# Designing a nanobody against a bacterial HIRAN domain-containing protein

The target, a bacterial HIRAN domain-containing protein: MSHEIIPVSPELLALIGTEGINALGLPKREIFLLDIVVAGTSFCPIVQELYPTLLPDTVLRMVRQPPNEHDENAIAIYYEEHRIGYVPQELNLVISRLMDAGKEFYARVVQVKKIHEWVRISAKLFMIE

The starting nanobody (both chains are numbered sequentially): EVQLVESGGGLVQPGGSLRLSCAASGFDFKYYEMSWVRQAPGKGLEWVSYIDPLGSITNYADSVKGRFTISRDNSKNTLYLQMNSLRAEDTASYYCARTVGFPGPPSVWGQGTLVTVSS

The two are predicted to dock like this:
Amino acid sequence: MSHEIIPVSPELLALIGTEGINALGLPKREIFLLDIVVAGTSFCPIVQELYPTLLPDTVLRMVRQPPNEHDENAIAIYYEEHRIGYVPQELNLVISRLMDAGKEFYARVVQVKKIHEWVRISAKLFMIE
Amino acid sequence: EVQLVESGGGLVQPGGSLRLSCAASGFDFKYYEMSWVRQAPGKGLEWVSYIDPLGSITNYADSVKGRFTISRDNSKNTLYLQMNSLRAEDTASYYCARTVGFPGPPSVWGQGTLVTVSS
């Protein structure tokens, strides 16, 4: 299994081609982009309390953050008011650029597992266009 | 029931220092990101500084970098802002705020404490 291959939806590829979906004033829609494992959950202590409530399809917020020393493209992931982690750095370049251009994104939980001290949260990322 | 109460404001000369405190109650402080925001007379709100729940990530507005230091003591449910090298343009009401990210709108904020920098 290749660890460096990231499957992207055809809709994300179309967005890289710079076309607007709402050009005709049509209703906004949700566009699936890719699957992730939430990064940096160990830096978010609330996750040890929250993880049983993160059921499949739980909606998560995606919040663009100012650059830090490791990731100028940082995108934090929130449940309600709590940061629970980040979009993985290696996946966030295109998404961060689209967020900076005003596009809206969110995530949905797929699965949560606690593996010893690590809470592994997998999620699907969506754009609202 | 959720409360943020600021203190430590006052009159200070240019070049002086003040330390602001914010006492939090009614929520589990150690799990929340916190910010300081300020409002100068006749102006809008300006985000000043941010700190994450562990105190490991901080950020500052360019106008205060190098002069202000945000910190927190989770055992005392208290947020702090150390303000050094104060200038007249730092005159404002300073608010302690519970925020989501930065610079982001507060979800909860206090009544404010007035800082006046004047000769």
């Amino acid at each position: 299994m290749s660890h460096e291959i990231i499957p992207v939806s055809p809709e994300l590829l179309a967005l890289i081609g710079t076309e607007g979906i709402n050009a005709l004033g049509l209703p906004k829609r949700e566009i699936f982009l890719l699957d992730i494992v939430v990064a940096g959950t160990s830096f978010c202590p609330i996750v040890q309390e929250l993880y049983p409530t993160l059921l499949p399809d739980t909606v998560l917020r995606m919040v663009r953050q100012p650059p830090n020393e490791h990731d100028e493209n940082a995108i934090a992931i929130y449940y309600e008011e709590h940061r629970i982690g980040y979009v993985p750095q290696e996946l966030n370049l295109v998404i961060s650029r689209l967020m900076d251009a005003g596009k809206e994104f969110y995530a949905r939980v797929v699965q949560v597992k606690k593996i010893h001290e690590w809470v592994r949260i997998s999620a699907k990322l969506f754009m609202i266009e | 029931e959720v409360q943020l109460v600021e203190s430590g404001g006052g009159l200070v000369q240019p070049g002086g220092s003040l330390r602001l405190s914010c006492a939090a109650s009614g929520f589990d402080f150690k799990y929340y990101e916190m910010s300081w925001v300020r409002q100068a007379p006749g102006k809008g709100l300006e985000w000043v500084s941010y700190i994450d729940p562990l105190g490991s990530i901080t950020n500052y507005a360019d106008s205060v970098k190098g002069r202000f230091t945000i910190s927190r003591d989770n055992s005392k449910n208290t947020l702090y802002l150390q303000m050094n090298s104060l200038r007249a343009e730092d005159t404002a009401s300073y608010y302690c705020a519970r925020t989501v990210g930065f610079p982001g709108p507060p979800s909860v904020w206090g009544q404010g404490t007035l800082v006046t920098v004047s000769s």

All structures here were computed rather than measured, so every effect on binding is a prediction.

## Trial 1: Tyr50→His and Ile57→Met

The first trial paired Tyr50→His with Ile57→Met in the nanobody's CDR2, and the predicted effect was positive. Tyr50 had only grazed the target's Arg83, while Ile57 had brushed its Arg83 and Tyr86. Neither replacement kept a steady contact, and a hydrogen bond from the backbone of binder Gly101 to target Tyr78 disappeared too.

The contacts did not explain the gain, and neither mutation could be credited separately. The double mutant became the working design.

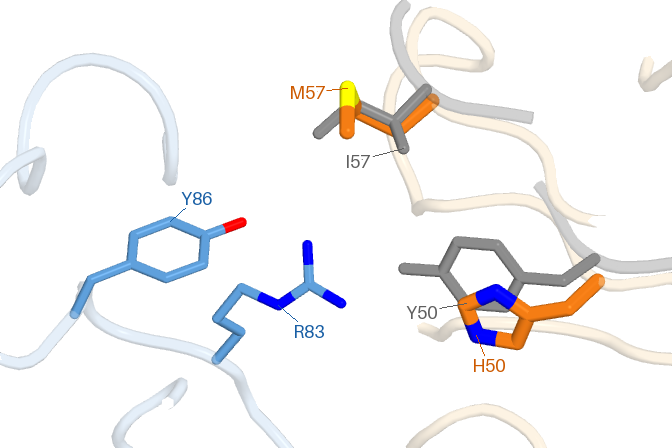
Tyr50→His and Ile57→Met near the target's Arg83 and Tyr86, with old side chains in gray, new ones in orange and target residues in blue. Dashes in these pictures mark polar contacts in a single prediction; the text counts only contacts that most of the models share.

## Trial 2: Phe102→Trp

Phe102→Trp, in CDR3, was predicted to be neutral. Both side chains packed against Pro66 in a target loop. Aromatic faces sit well against proline rings, and the smaller phenylalanine may already have covered the useful surface. The working design kept Phe102.

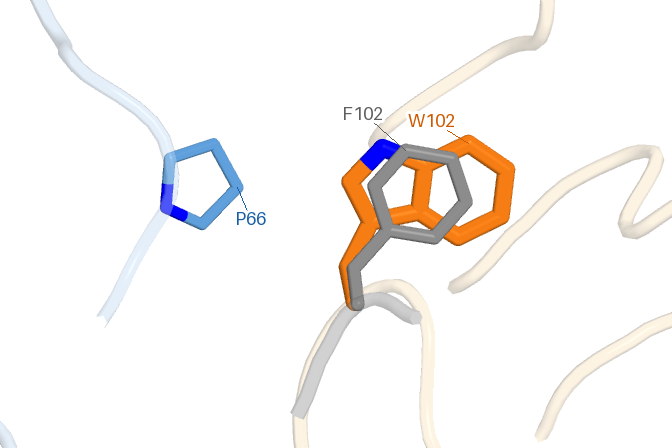
Phe102→Trp beside the target's Pro66.

## Trial 3: Tyr31→Asn and Phe102→Leu

Combining Tyr31→Asn in CDR1 with Phe102→Leu in CDR3 was strongly disfavored by the calculation. Tyr31 had packed against Ile46 on a target helix and made a backbone hydrogen bond to the target's His82, while Phe102 had rested on target Pro66. The variant could not be placed on the target with confidence.

Both mutations removed an aromatic ring, plausibly reducing packing at two separate patches, though their shares of the loss were unknown. Neither was kept.

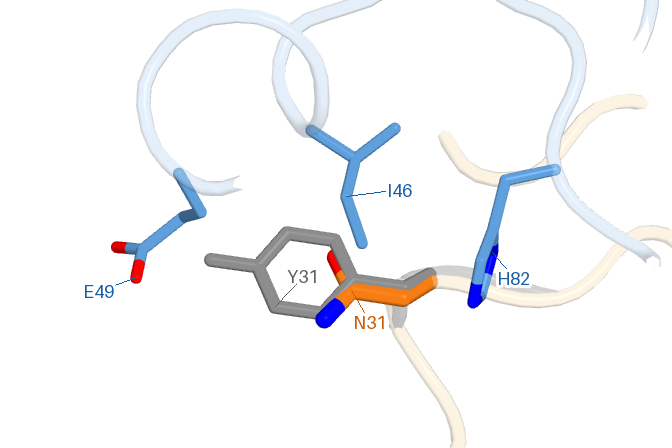
Tyr31→Asn, laid onto the earlier design's pose, with the target's Ile46, Glu49 and His82.

## Trial 4: Glu33→Arg, Asp52→Tyr, Gly101→Arg and Phe102→Ile

With Glu33→Arg in CDR1, Asp52→Tyr in CDR2, and Gly101→Arg and Phe102→Ile in CDR3, the nanobody was expected to be a much weaker binder. Glu33 had hydrogen-bonded to and packed against Tyr78 on a target strand. Asp52 and Gly101 had lightly touched the target's Arg83 and Tyr78, respectively, and Phe102 had packed on its Pro66.

No reliable binding mode emerged. Removing two acids and adding two arginines may have been a poor match for the positively charged target Arg83, but no single mutation could be blamed. All four were discarded.

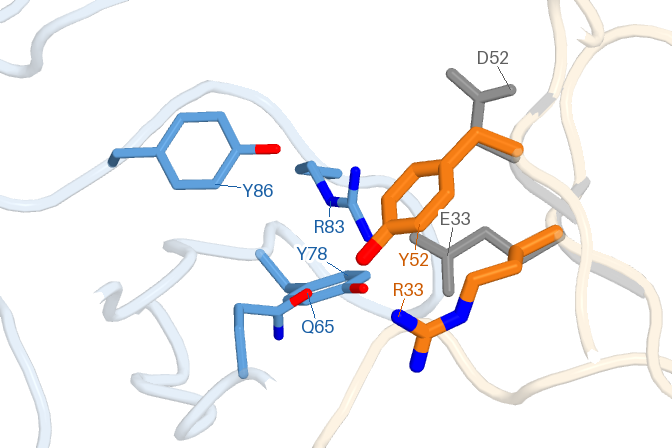
Asp52→Tyr and Glu33→Arg, laid onto the earlier design's pose, with the target's Gln65, Tyr78, Arg83 and Tyr86.

## Trial 5: Arg98→Leu

The predicted effect of Arg98→Leu in CDR3 was strongly negative. Arg98 had formed a salt bridge with Glu81 in a target loop, and without it the position of the nanobody became uncertain. Leucine is shorter and can neither balance a carboxylate's charge nor donate a side-chain hydrogen bond, which suggested that the ion pair was an anchor. Arg98 stayed.

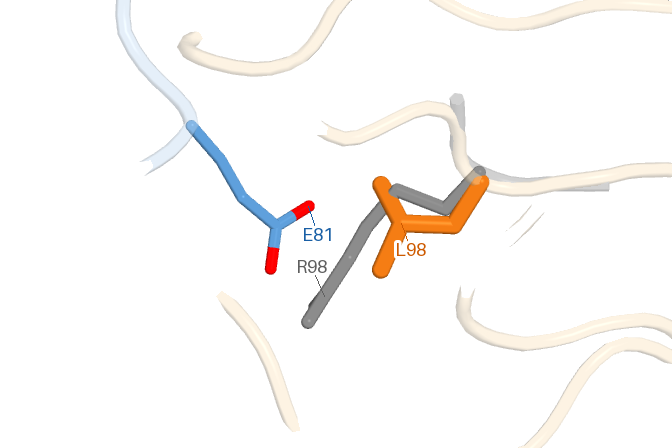
Arg98→Leu, laid onto the earlier design's pose, beside the target's Glu81.

## Trial 6: Tyr31→Trp

Tyr31→Trp in CDR1 was predicted to strengthen binding. In the working design, the tyrosine had packed against Ile46 of the target helix. Tryptophan spread across Pro45, Ile46 and Glu49 of that helix and preserved the backbone hydrogen bond to target His82.

The broader indole ring probably covered more nonpolar surface, including the carbon stem of the glutamate. Trp31 joined the working design.

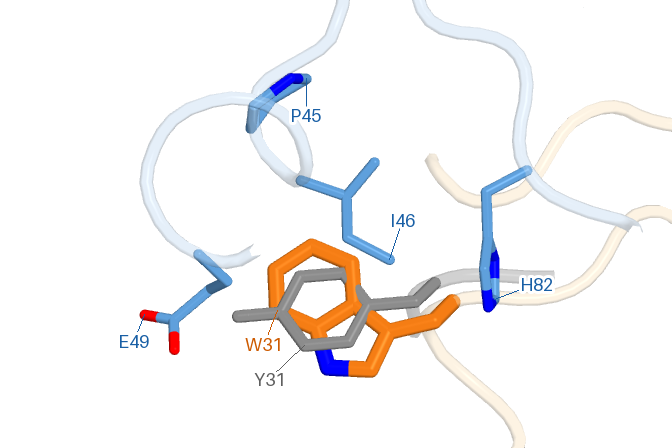
Tyr31→Trp with the target's Pro45, Ile46, Glu49 and His82.

## Trial 7: Ser56→Gly

For Ser56→Gly in CDR2, the calculation showed essentially no change. Neither residue made a lasting contact with the target, so removing the small side chain apparently cost the interface little, and the added flexibility brought no evident benefit. Ser56 was retained.

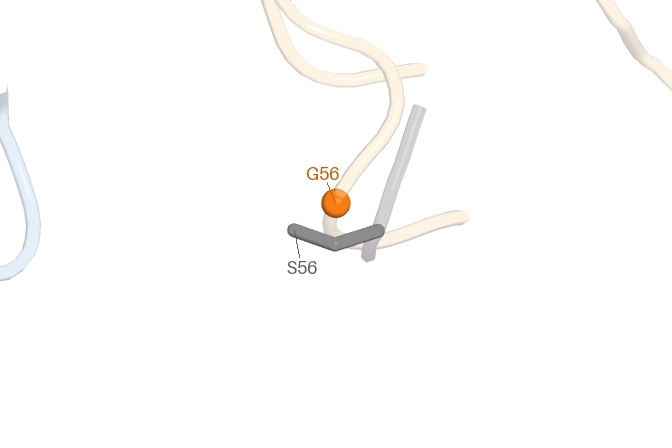
Ser56→Gly, with no target residue close enough to be drawn.

## Trial 8: Met57→Asp

Met57→Asp in CDR2 was predicted to be deleterious. In the current model, methionine brushed Arg83 and Tyr86 on the target's strands. Aspartate kept only a faint contact with Arg83 and formed no salt bridge.

An acid near an arginine can look attractive, but this one may have given up some of its surrounding water without gaining a well-placed partner. With such marginal contacts, that explanation was tentative. The working design kept Met57.

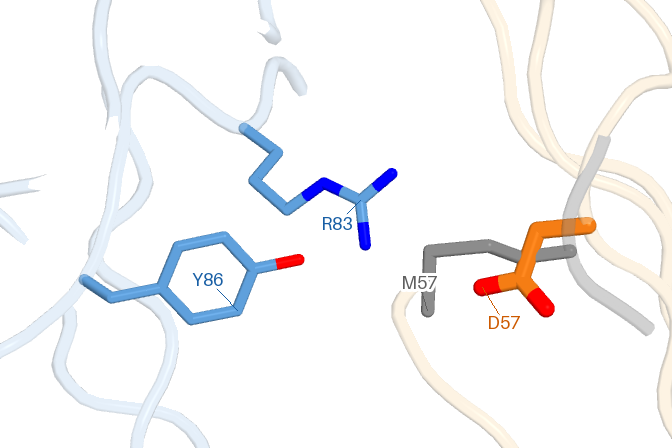
Met57→Asp near the target's Arg83 and Tyr86.

## Trial 9: Trp31→Gln

Trp31→Gln in CDR1 was predicted to weaken binding sharply. Tryptophan had covered the target's Pro45, Ile46 and Glu49 while its backbone bonded to His82. With glutamine, the model no longer settled on a convincing complex.

Glutamine has the same backbone groups, so the likely problem was the loss of the broad ring. This fitted the other variants at position 31: tyrosine supported the interface, tryptophan did better, and asparagine belonged to a disfavored pair. Trp31 remained.

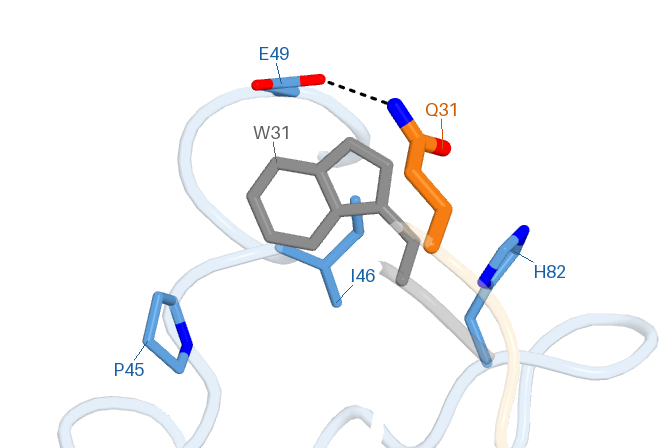
Trp31→Gln with the target's Pro45, Ile46, Glu49 and His82.

## Trial 10: Arg98→Tyr

The calculation strongly disfavored Arg98→Tyr in CDR3. The mutation removed the charge that had paired with target Glu81, and the nanobody had no dependable placement. Tyrosine is large and can donate a hydrogen bond, yet it fared poorly just as leucine had. Together, these results pointed to a need for positive charge with arginine's reach, and Arg98 was kept.

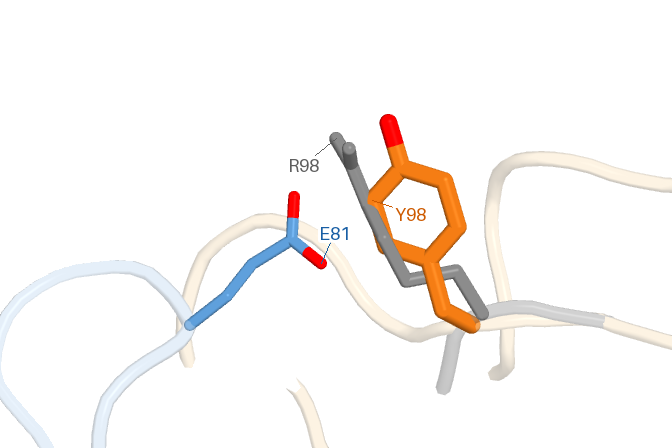
Arg98→Tyr, laid onto the earlier design's pose, beside the target's Glu81.

## Trial 11: Val100→His

Val100→His in CDR3 had a large negative predicted effect. Valine had nestled among the target's Arg61, Val63, Tyr78 and Glu81, whereas the histidine variant yielded no trustworthy arrangement of the two proteins. The site probably suited a compact nonpolar side chain and could not easily accommodate a larger, polar ring. Val100 was left in place.

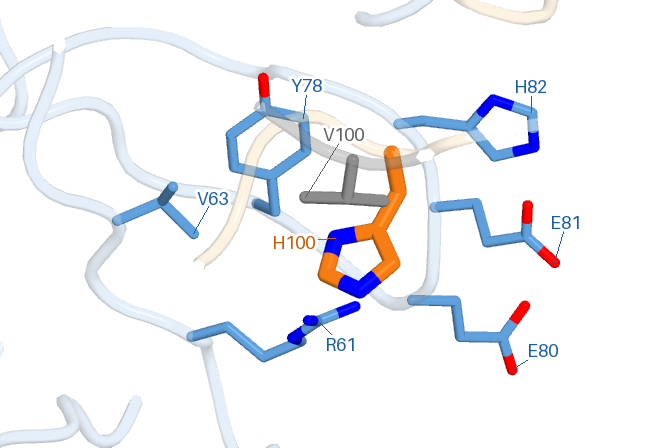
Val100→His, laid onto the earlier design's pose, with the target's Arg61, Val63, Tyr78, Glu80, Glu81 and His82.

## Trial 12: Pro53→Asp

Pro53→Asp in CDR2 was favored by the calculation. Proline had made no steady contact, and aspartate just reached the target's Arg83, without forming a salt bridge.

So light a touch did not fully explain the gain. Extra negative charge near Arg83 may have helped, as might releasing proline's constraint on the loop. Any charge benefit depended on placement, given the result with aspartate at binder position 57. Asp53 was carried forward.

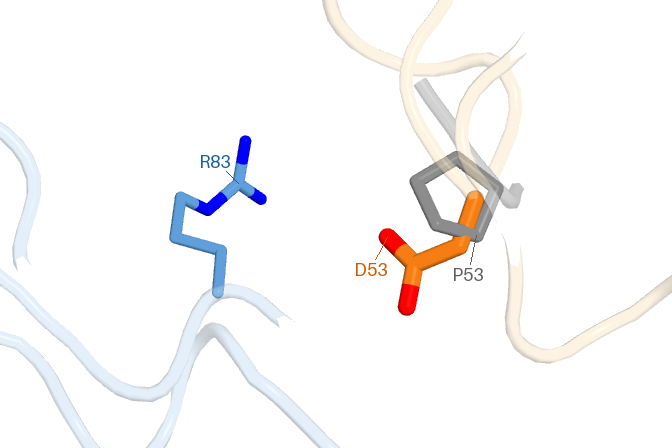
Pro53→Asp near the target's Arg83.

## Trial 13: Glu33→Leu

Glu33→Leu in CDR1 was expected to give a far weaker binder. By this stage, Glu33 formed a salt bridge with target Arg83 as well as hydrogen-bonding to and packing against target Tyr78. The leucine variant could not be confidently positioned.

Leucine could offer packing but neither polar interaction, so the carboxylate was probably what mattered. This agreed with the earlier variant containing Arg33, although that one had carried other mutations. The working design retained Glu33.

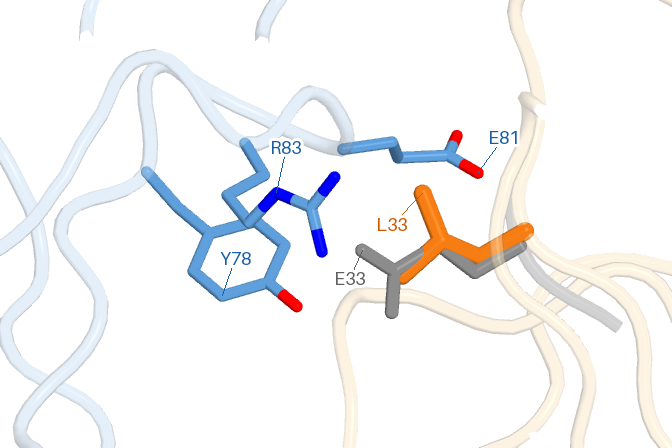
Glu33→Leu with the target's Tyr78, Glu81 and Arg83.

## Trial 14: Leu54→Ser, Phe102→Trp, Pro105→Glu and Pro106→Ala

Leu54→Ser in CDR2, together with Phe102→Trp, Pro105→Glu and Pro106→Ala in CDR3, was predicted to be beneficial. Glu105 formed a salt bridge with Arg61 on a target strand, where the proline had made no steady contact. Trp102 packed against target Pro66, which Phe102 had only skimmed in the preceding model.

Some contacts were lost: Ser54 gave up leucine's packing on target Pro45, and binder Val100 no longer packed on target Arg61. Position 106 had no stable contact before or after.

The new salt bridge was a plausible contributor, especially as Trp102 alone had been neutral in an earlier background, but its effect was not isolated. All four mutations entered the working design.

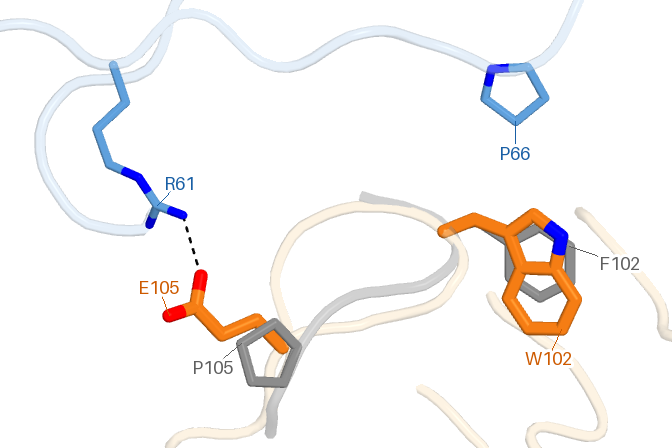
Phe102→Trp and Pro105→Glu with the target's Arg61 and Pro66.

## Trial 15: Asn59→Lys

The predicted effect of Asn59→Lys in CDR2 was negative. Asparagine had grazed the target's Pro66, and the longer lysine brushed both Pro66 and Asn68 there. These slight contacts offered no clear explanation, although the lysine may have brought a charge to the edge of the interface with no acid to balance it. Asn59 stayed.

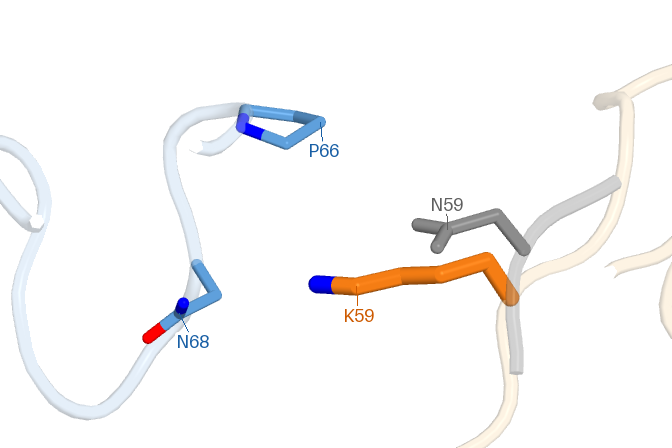
Asn59→Lys near the target's Pro66 and Asn68.

## Trial 16: Val100→Ala and Ser107→Ile

Making Val100→Ala and Ser107→Ile together in CDR3 was predicted to weaken binding greatly. Val100 had packed on the target's Tyr78 and Glu81, and Ser107 had hydrogen-bonded to that same glutamate. The variant produced no credible binding mode.

Alanine may have left a gap, while isoleucine put a bulky nonpolar group where a hydroxyl had met the carboxylate. Either could have been responsible, and neither was kept.

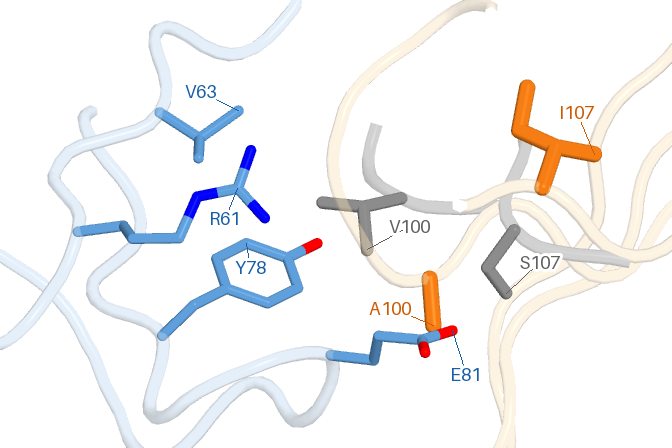
Val100→Ala and Ser107→Ile, laid onto the earlier design's pose, with the target's Arg61, Val63, Tyr78 and Glu81.

## The final design

The best design came from trial 14 and carried Tyr31→Trp, Tyr50→His, Pro53→Asp, Leu54→Ser, Ile57→Met, Phe102→Trp, Pro105→Glu and Pro106→Ala. It was expected to be a much stronger binder than the starting nanobody, and its interface was modeled with confidence.

Its sequence: EVQLVESGGGLVQPGGSLRLSCAASGFDFKWYEMSWVRQAPGKGLEWVSHIDDSGSMTNYADSVKGRFTISRDNSKNTLYLQMNSLRAEDTASYYCARTVGWPGEASVWGQGTLVTVSS

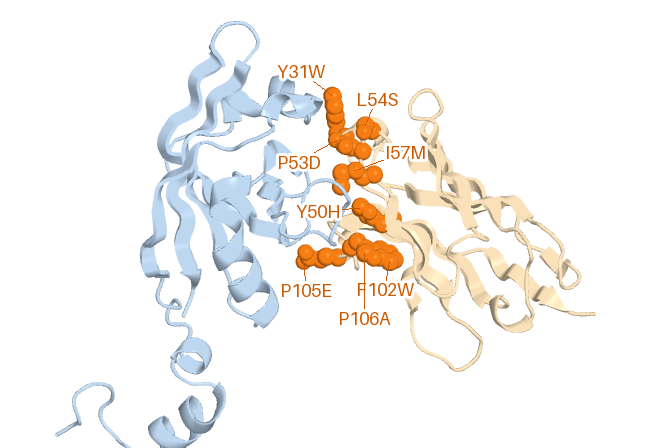
The whole final complex, with the target in pale blue, the binder in pale orange and side chains that differ from the start as orange spheres.

## What this target wants from a binder

The predictions favor a binder built around the target's Glu81 and Tyr78. In the final model, Glu81 took a salt bridge from binder Arg98 and a hydrogen bond from Ser107, with Tyr32 and Val100 packed against it. Tyr78 was held by the binder's Glu33 and Val100. The preferred side chains are arginine at 98, glutamate at 33 and a compact nonpolar residue at 100.

Around that core, the calculations favor a large aromatic at binder position 31, with tryptophan the best tried, covering target Pro45 and Ile46 while its backbone bonds to His82. Phenylalanine or tryptophan at 102 suits target Pro66. Well-placed acids complement the target's arginines: binder Asp52 paired with Arg83 and Glu105 with Arg61, though neither was tested alone. Aspartate at 53 is also favored.

The predictions argue against removing the charge at binder positions 33 or 98, replacing the ring at 31 with a polar amide, or putting histidine at 100. Shrinking Val100 while removing the hydroxyl at 107 is also disfavored, as are charges that find no partner, such as Asp57 and Lys59.